# Reading a nanobody interface on PhnB

The target is PhnB, a putative glyoxalase superfamily protein from Pseudonocardiaceae; the sequence shown may be just one domain of it. The site is a stretch of β-strands, bearing aromatic and aliphatic side chains, bordered by loops that supply charges and exposed backbone.

Target sequence: MIWPCLMYRDAEAARVFLTEVFGFTEKVTVRDGDRIAHAEVAWPEGGGIMYGTVGNHPDYPQQVPGTQWVCVYTKDPDAVHERAVAAKATVMTEPYDAEYGARNVAIADSEGNVWTFGTYQGA

Starting nanobody (VHH): EVQLVESGGGLVQAGGSLRLSCAASGFTDPILTMTWYRQAPGKEREWVAAINLLDLTDYADSVKGRFTISRDNSKNTVYLQMNSLKPEDTAVYYCNVYVLLDAVSSANYWGQGTQVTVSS

Computed backbone of the complex, before any changes:
């Protein structure tokens, strides 16, 4: 099992977005004052991510917030799309059927990371 | 046809300012990130500044506080305001556009570059 680690400039906004818009389940949230130091969310259909707060510090070009791309398996990408539209999230790619038999949608999170929700489970 | 056209380069004395523009045309796919890179003679191309689809920006340490990236969504144009220029900022400046082709593929497009020369 793989757990991607994401960094957010505003992890509280990300927490709300991940749980209320995408539909992740909160598992762990560790705070240092009003800042999220470490958090874990699970996807109902398996897997999850870890995330936390990062400052806009120049020493991590690969850690620049808003530059990650995550693919999530779901049997129902249209349901995620409906929640995203209702929340006025940025839909990058409207739901479509790929020639290899998958249905996909791509949505930007609160900081512009791209999340692809699709029916393809990998080879 | 997809095109990226940089402009605004030139010769300027140290301490001066320039504003670079990168006009993007022909893109039918969503643009995720617009980025400025630069390359001095004999050196590797280096990342300078970026702005994403939600206007989140970041800068290389060497330019932070002196350069500002911005964009005009109505024109698909990104700008780099360069203040307090130093001779070490001399380089060809390249615009890069990172687009989402579909939910699982992407592409980078590069401009031809614009020369910035800062004299002491």
């Amino acid at each position: 099992m793989i757990w991607p680690c994401l960094m957010y400039r505003d992890a509280e906004a990300a927490r709300v977005f991940l749980t209320e818009v995408f539909g992740f389940t909160e598992k762990v949230t560790v705070r240092d004052g009003d800042r999220i130091a470490h958090a874990e969310v699970a996807w109902p259909e398996g897997g999850g991510i870890m995330y936390g707060t990062v400052g806009n510090h120049p020493d991590y070009p690969q850690q620049v917030p808003g530059t990650q791309w995550v693919c999530v398996y779901t049997k129902d990408p249209d349901a995620v799309h409906e929640r995203a539209v209702a929340a006025k999230a940025t839909v990058m790619t409207e739901p479509y059927d790929a020639e290899y038999g998958a249905r996909n949608v791509a949505i930007a999170d609160s900081e512009g990371n791209v999340w692809t929700f699709g029916t393809y489970q990998g080879a | 046809e997809v095109q990226l056209v940089e402009s605004g380069g030139g010769l300027v004395q140290a301490g001066g300012s320039l504003r670079l523009s990168c006009a993007a045309s022909g893109f039918t796919d969503p643009i995720l990130t617009m980025t400025w890179y630069r390359q001095a003679p004999g050196k590797e191309r280096e990342w300078v500044a970026a702005i994403n689809l939600l206007d989140l920006t970041d800068y290389a340490d060497s330019v932070k506080g002196r350069f500002t990236i911005s964009r005009d969504n109505s024109k698909n144009t990104v700008y780099l305001q360069m203040n307090s220029l130093k001779p070490e900022d001399t380089a060809v400046y390249y615009c890069n556009v990172y687009v989402l082709l579909d939910a699982v593929s992407s592409a980078n497009y590069w401009g031809q570059g614009t020369q910035v020369t800062v004299s002491s």

Numbering runs sequentially along each chain, with no antibody scheme. All structures and effects on binding here are computed predictions, and none has been measured.

At the start, the binder's CDR1 lies against the target's Met92 and Val114. CDR2 reaches mainly the target's loops at Arg9, Pro65 and Glu111, while CDR3 covers the target's strands around Trp69 and Tyr96. Each trial mutates the parent, meaning the best design so far, and is compared with it.

## The Arg9 edge and the Met92 patch

Trial 1. Following Pro30Met in CDR1 and Asp58Ile in CDR2, predicted binding to the target is reduced. In the parent, Pro30 rests against the target's Met92, and Asp58 only grazes the target's Arg9 and Val64. The variant cannot be placed reliably, so its contacts are unknown. Losing proline's rigidity or putting a greasy group near an arginine could each be responsible. Both mutations are dropped.

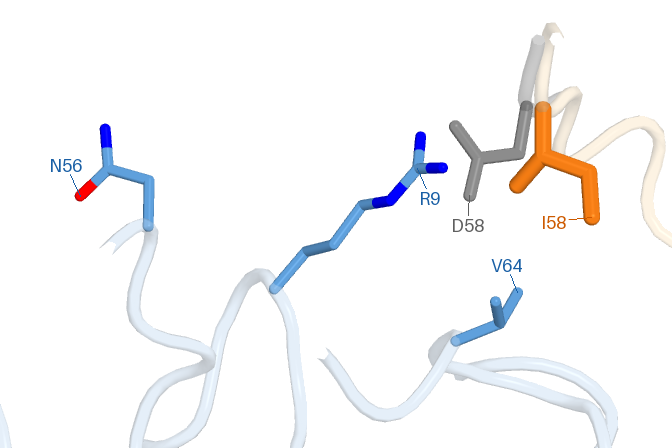
Asp58Ile near the target's Arg9, Asn56 and Val64, with the old side chain in gray, the new one in orange and target residues in blue. Dashes in these pictures mark polar contacts in a single prediction; the text goes by what most predictions agree on, which may be fewer bonds.

Trial 2. Incorporating Tyr59Met in CDR2 is predicted to leave affinity essentially unaltered. Neither side chain makes a lasting contact with the target, which probably explains the indifference. The parent keeps Tyr59.

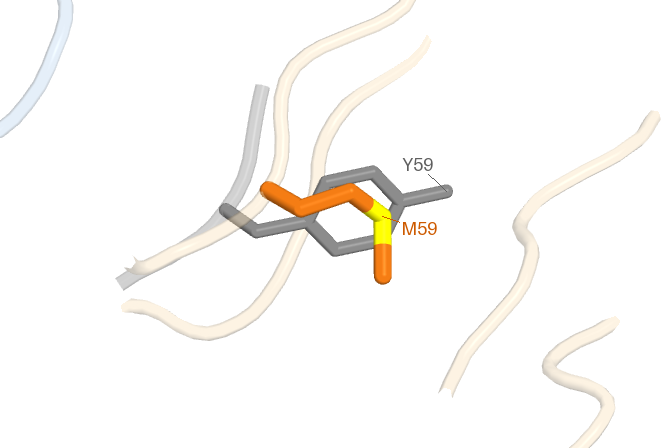
Tyr59Met, with no target residue close enough to be drawn.

Trial 3. What is modeled here is Leu100Pro in CDR3, and it appears to impair binding severely. The binder's Leu100 sits in a hydrophobic patch formed by the target's Trp69, Met92 and Val114; with proline, no dependable binding arrangement emerges. Proline has less reach and restricts the backbone, so it may both vacate the patch and distort the loop. Leucine stays.

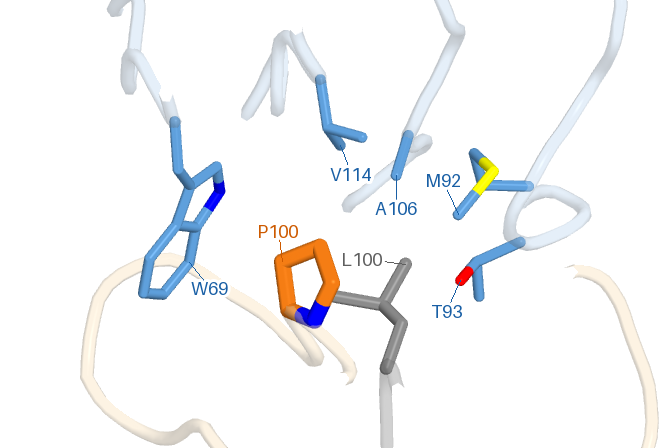
Leu100Pro beside the target's Trp69, Met92 and Val114.

Trial 4. Adding Leu32Val to the binder's CDR1 should make predicted binding tighter. Leucine touches the target's Met92 and Val114, whereas valine keeps only Val114. Meanwhile, the binder's Leu53 gains contact with the target's Ala108. A smaller hydrophobic residue may let the neighboring loop settle more comfortably. This variant becomes the parent.

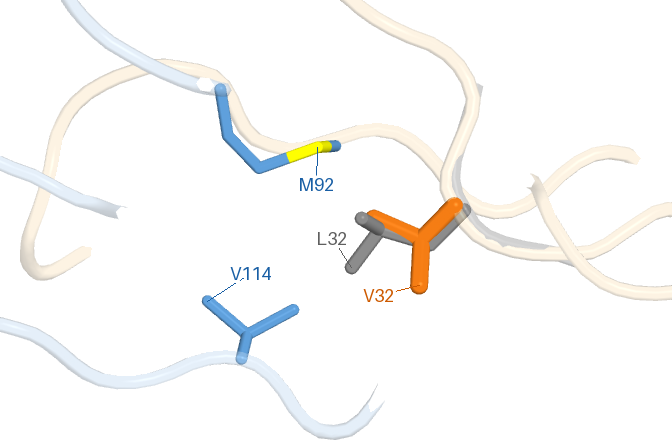
Leu32Val next to the target's Met92 and Val114.

## CDR2 against the target's loops, with CDR3 alongside

Trial 5. Following Asn52Tyr in CDR2, predicted binding is greatly reduced. The binder's Asn52 hydrogen-bonds to the backbone of the target's Glu111, and the tyrosine variant finds no convincing position on the target. A small amide suits a close approach to backbone, and a large ring probably cannot occupy the same space. Asn52 is retained.

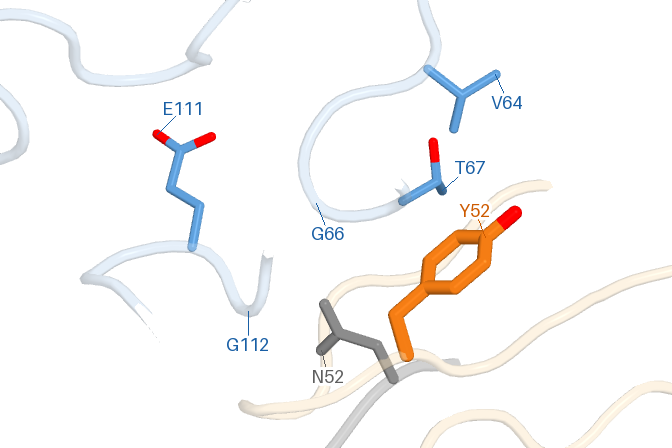
Asn52Tyr among the target's Gly66, Glu111 and Gly112.

Trial 6. Incorporating Asp58Asn in CDR2 and Tyr98Arg in CDR3 is expected to boost affinity. The binder's Asp58, by now leaning on the target's Val64, becomes an asparagine that keeps this contact and hydrogen-bonds to the target's Arg9 and Pro65 backbone. Unlike a carboxylate, an amide can donate a hydrogen bond to a backbone carbonyl as well as accept one from arginine.

The binder's Arg98 lies against the target's Trp69, which Tyr98 only brushed, and arginine is often at home beside an aromatic ring. The binder's Asn52 also gains a hydrogen bond to the target's Gly66 backbone. The credit cannot be divided between the mutations, and both enter the parent.

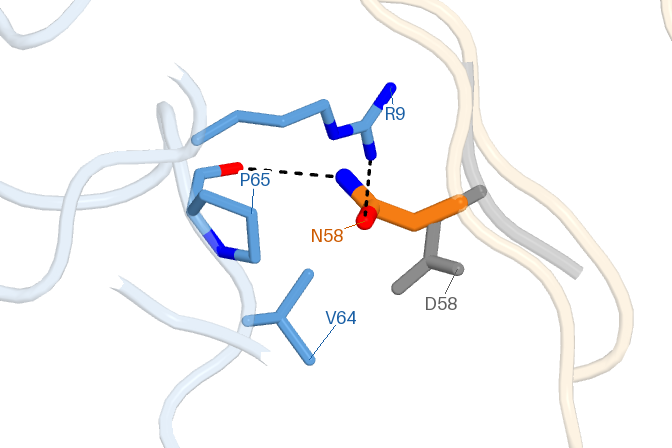
Asp58Asn with the target's Arg9, Val64 and Pro65.

Trial 7. The model now takes Leu56Val in CDR2 with Leu100Ile in CDR3, and the pair appears to impair binding. The binder's Leu56 spans the target's Arg9, Pro65 and Glu111, but valine reaches only Glu111. Ile100 meets the target's Trp69 and Met92 just as leucine does in this parent. The shorter reach at 56 is the visible loss, although isoleucine's different shape could also matter. Neither is kept.

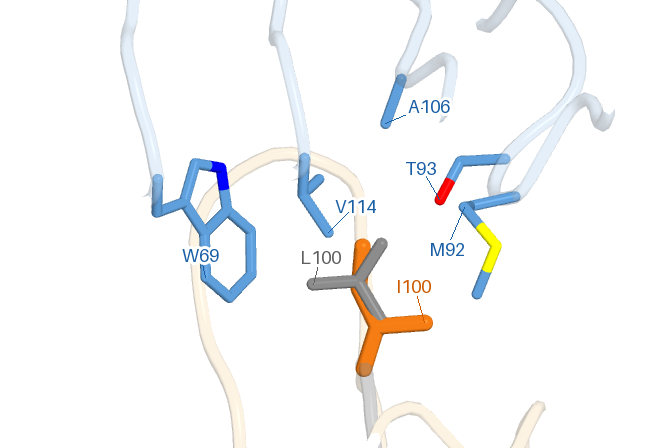
Leu100Ile near the target's Trp69, Met92 and Val114.

Trial 8. Adding Pro30Asp in CDR1 and Asn52Glu in CDR2 should make binding much weaker in the model. The parent's Pro30 touches the target's Met92, and its Asn52 bonds to the backbone of the target's Gly66 and Glu111. The variant's placement is too uncertain to read. Plausibly, aspartate suits the methionine surface poorly, or glutamate cannot replace the amide's hydrogen bonds and is repelled by the target's Glu111. The parent stands.

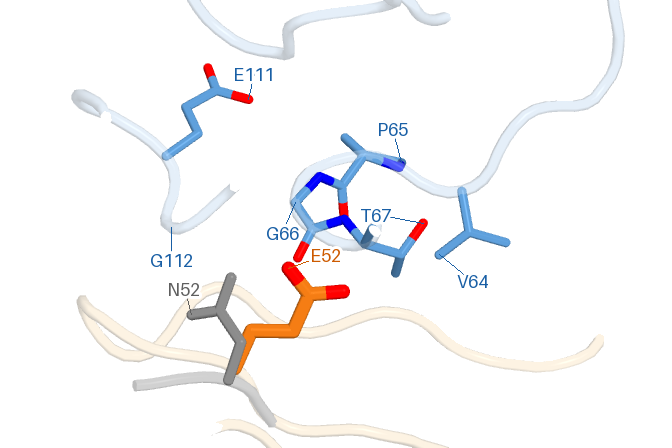
Asn52Glu, laid onto the parent's pose, near the target's Gly66 and Glu111.

## The strand surface and its borders

Trial 9. Following Val32Lys in CDR1 and Leu100Trp in CDR3, computed binding is sharply reduced. In this parent, Val32 lightly contacts the target's Met92 and Val114, while Leu100 rests on the target's Trp69 and Met92. No trustworthy complex is obtained for the variant. A charge and a bulky ring arrive at the same hydrophobic patch, and either might disrupt it. Both are discarded.

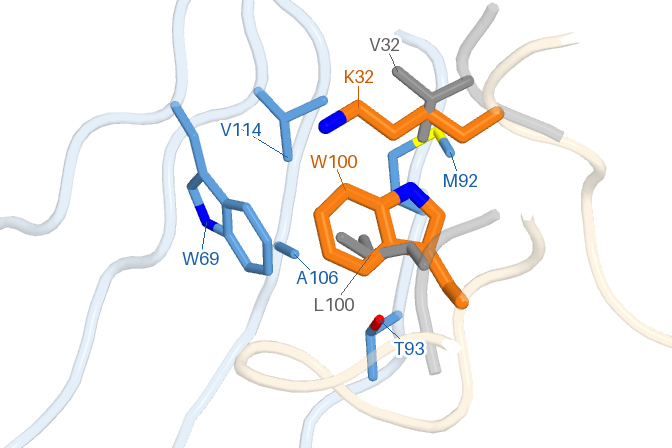
Leu100Trp and Val32Lys around the target's Trp69, Met92 and Val114.

Trial 10. Incorporating Asn58Arg in CDR2 and Asp102Tyr in CDR3 is predicted to reduce affinity greatly. The parent's Asn58 bonds to the target's Arg9 and Pro65, and its Asp102 lies against the target's Tyr96. Again the variant has no reliable placement. Arginine would bring a positive charge close to the target's Arg9, and tyrosine would add considerable bulk to CDR3, but their effects cannot be separated here. Neither goes forward.

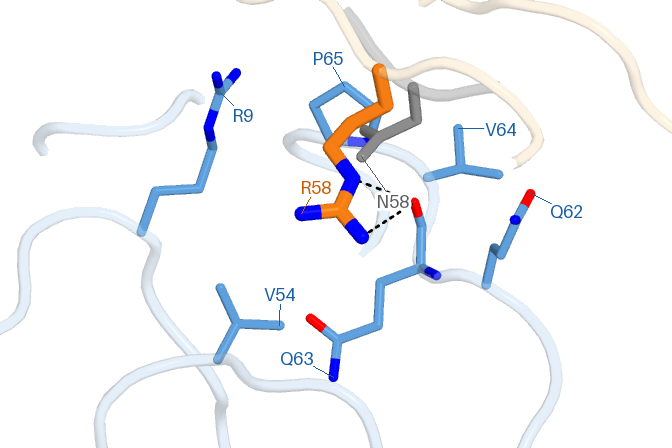
Asn58Arg near the target's Arg9, Val64 and Pro65.

Trial 11. Modeled next are Val32Tyr in CDR1 and Thr57Pro in CDR2, which together appear to impair binding. Tyr32 presses against the target's Val114, where valine's contact is light, and Pro57 preserves threonine's backbone hydrogen bond to the target's Arg9. These contacts do not explain the decline, though crowding at 32 or backbone strain at 57 is possible. The parent is unchanged.

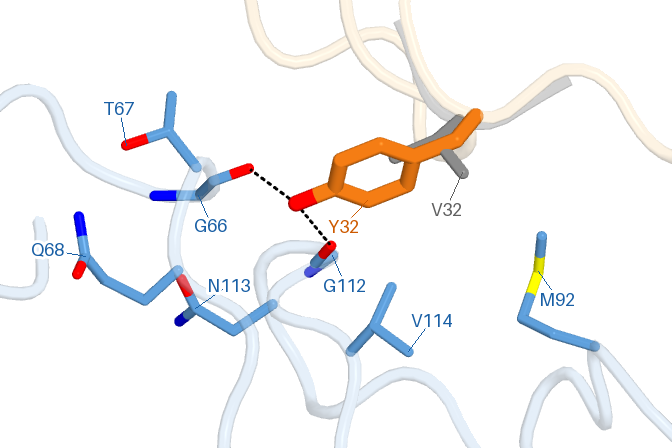
Val32Tyr beside the target's Met92, Gly112 and Val114.

Trial 12. Adding Val104Ile to CDR3 should make little or no difference to predicted binding. Valine skims the target's Trp69, Tyr96, Tyr100, Asn104 and Thr116, while the slightly longer isoleucine settles against the target's Tyr100. This position seems peripheral enough to accept either, and valine remains.

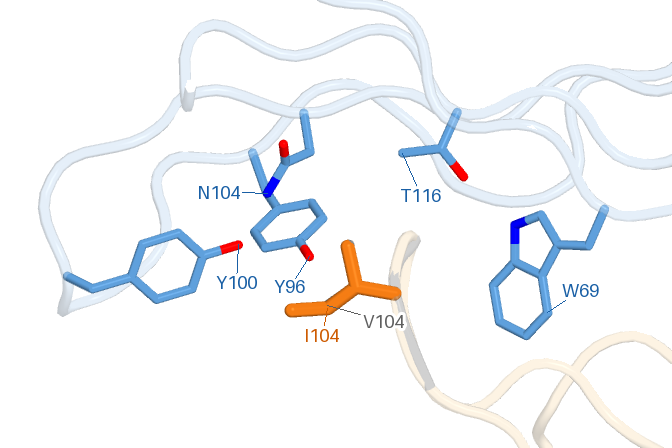
Val104Ile near the target's Trp69, Tyr96 and Tyr100.

## The flanking loops and the Tyr96 end of the site

Trial 13. Following Leu56Thr in CDR2, predicted binding is reduced. Threonine keeps leucine's contact with the target's Pro65 and forms a hydrogen bond to the target's Glu111 backbone, but it no longer reaches the target's Arg9. Valine lost that same contact in trial 7, suggesting that leucine's length and nonpolar surface are worth more here than a new hydrogen bond. Leu56 stays.

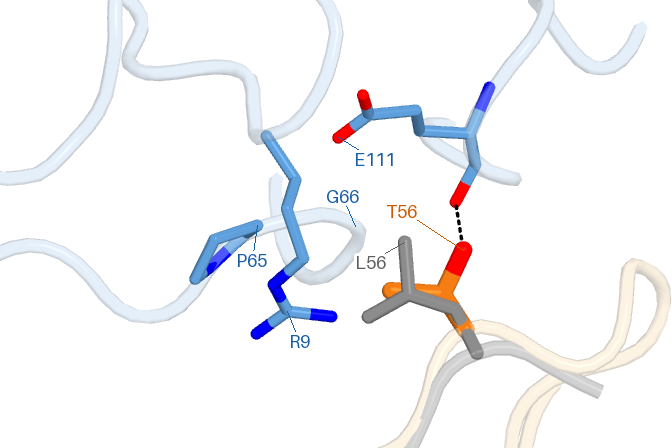
Leu56Thr with the target's Arg9, Pro65 and Glu111.

Trial 14. Incorporating Asn58Tyr in CDR2 and Leu100Met in CDR3 is expected to reduce affinity. Tyr58 lies across the target's Arg9, Pro65 and Gly66 without asparagine's hydrogen bonds. Met100 keeps the target's Trp69 and Met92 and extends to its Ala106.

The wider interface shifts too. The binder's Trp47 meets the target's Val64, and the binder's Ala103 forms a backbone hydrogen bond to the target's Trp69. However, the binder's Pro30, Leu53 and Leu56 lose the target's Met92, Gly112 and Arg9, respectively. The gains apparently fail to repay the losses, and both mutations are set aside.

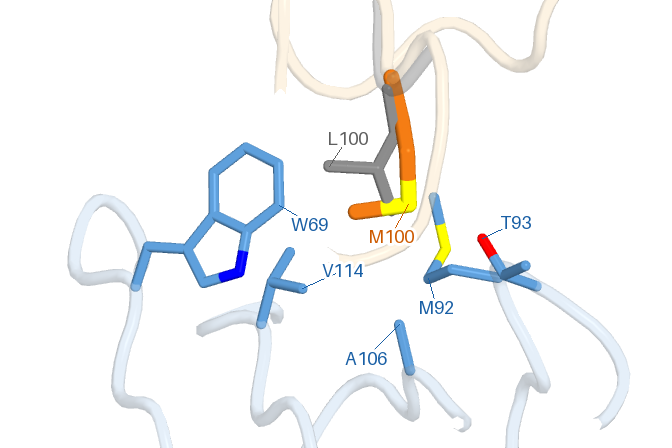
Leu100Met near the target's Trp69, Met92 and Ala106.

Trial 15. What is modeled in this case is Asp102Phe in CDR3, and it appears to impair binding severely. Aspartate rests against the target's Tyr96, whereas phenylalanine engages it through a backbone hydrogen bond. Next door, the binder's Ala103 loses its own backbone bond to that tyrosine and its packing against the target's Tyr96 and Asn104. The ring probably displaces the loop tip, which may also have happened with tyrosine in trial 10. Asp102 is kept.

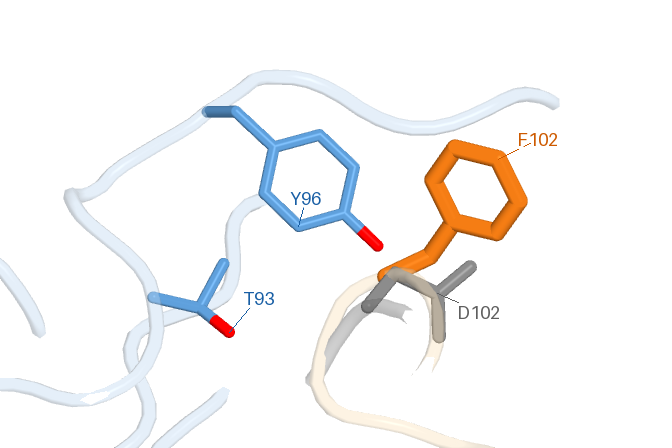
Asp102Phe beside the target's Thr93 and Tyr96.

## CDR2 from Arg9 to Gly112

Trial 16. Adding Asn58Leu to CDR2 should make predicted binding weaker. Leucine still touches the target's Val64 but cannot form the hydrogen bonds to the target's Arg9 and Pro65. Because the side chains are similar in size and nothing else is mutated, this is good evidence that the amide's polar contacts matter. The parent keeps Asn58.

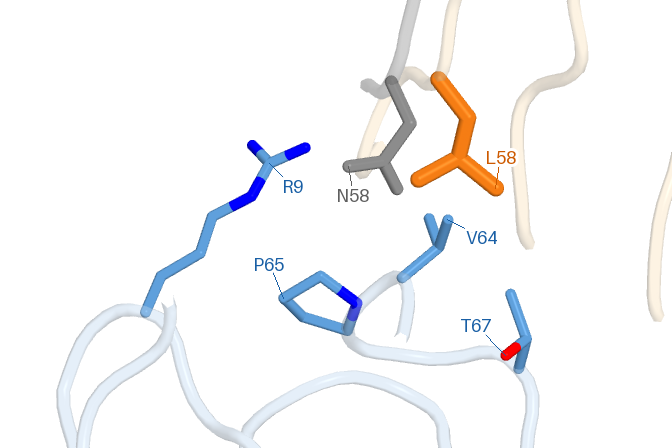
Asn58Leu with the target's Arg9, Val64 and Pro65.

Trial 17. Following Leu53Phe and Asn58Asp in CDR2, computed binding is reduced. Phe53 retains leucine's contacts with the target's Thr90, Met92 and Gly112 and adds its Ala108. Asp58 holds only the target's Val64, and the binder's Asn52 loses its bond to the target's Gly66. This reverses the hydrogen-bond gains of trial 6, making position 58 a likely cause, though phenylalanine is not tested alone. Neither mutation is adopted.

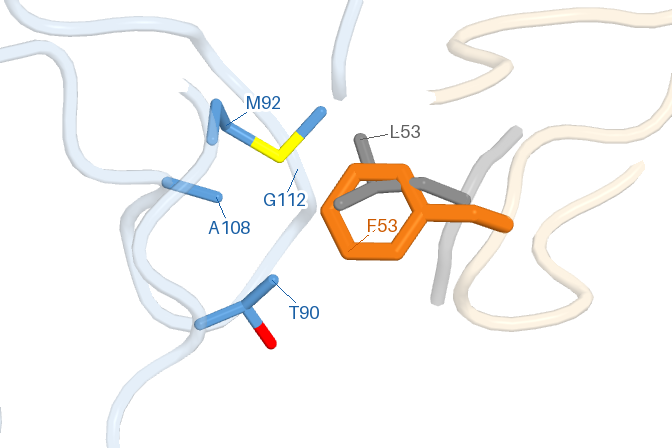
Leu53Phe near the target's Thr90, Met92, Ala108 and Gly112.

Trial 18. Incorporating Leu53Asn and Leu54Ala in CDR2 is predicted to boost affinity. Asn53 gives up the target's Thr90, stays against its Met92 and Gly112, and hydrogen-bonds to the Gly112 backbone. Where Leu54 touched the target's Ser110, Glu111 and Gly112, alanine touches only Glu111, and the binder's Leu56 loses contact with that glutamate. This polar turn may prefer a backbone partner and less hydrophobic bulk, although neither mutation is isolated. Both are carried forward.

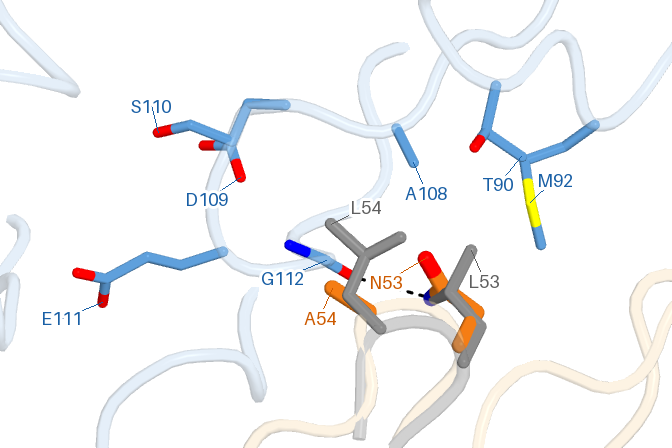
Leu53Asn and Leu54Ala beside the target's Met92, Ser110, Glu111 and Gly112.

## The whole complex

The best design is the one from trial 18, carrying Leu32Val, Leu53Asn, Leu54Ala, Asp58Asn and Tyr98Arg. It is predicted to bind far better than the starting nanobody, and its interface is modeled with confidence.

Final sequence: EVQLVESGGGLVQAGGSLRLSCAASGFTDPIVTMTWYRQAPGKEREWVAAINNADLTNYADSVKGRFTISRDNSKNTVYLQMNSLKPEDTAVYYCNVRVLLDAVSSANYWGQGTQVTVSS

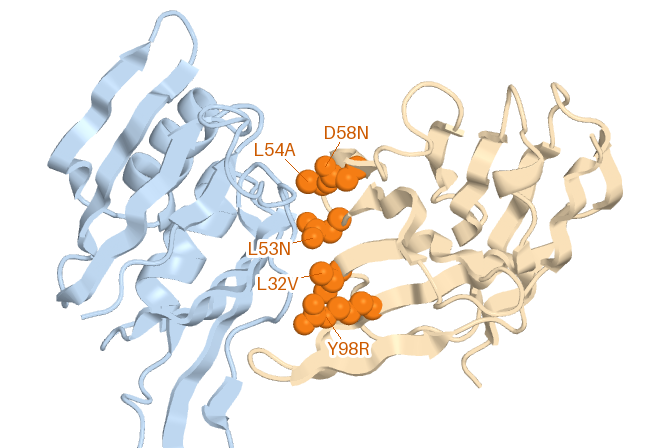
The final complex, with the target in pale blue, the binder in pale orange and side chains that differ from the start as orange spheres.

## What this target wants from a binder

Along the target's loops, the predictions favor small amides that can hydrogen-bond to backbone. The binder's Asn52 serves the target's Gly66 and Glu111, Asn53 its Gly112, and Asn58 its Pro65 as well as Arg9. Binder position 56 favors leucine, long enough to reach the target's Arg9 and Pro65, while the backbone of the binder's Thr57 also holds that arginine. Alanine at binder position 54 is favored in combination with Asn53.

Over the target's Trp69, Met92 and Val114, the predictions favor moderate nonpolar side chains: Pro30, Val32 and Leu100 on the binder. At the target's Tyr96, they favor a compact CDR3 tip, with Asp102 leaving Ala103 free to pack and form backbone bonds. The binder's Arg98 arrives with Asn58 but has no firm contact in the final model, so its own value is uncertain. Binder positions 59 and 104 tolerate the substitutions tried.

The clearest things to avoid, according to the predictions, are an aromatic ring at binder position 52 or 102, proline at 100, a short side chain at 56, and loss of the amide at 58. Added charge or bulk over the hydrophobic patch also looks unfavorable, though that evidence comes from paired mutations.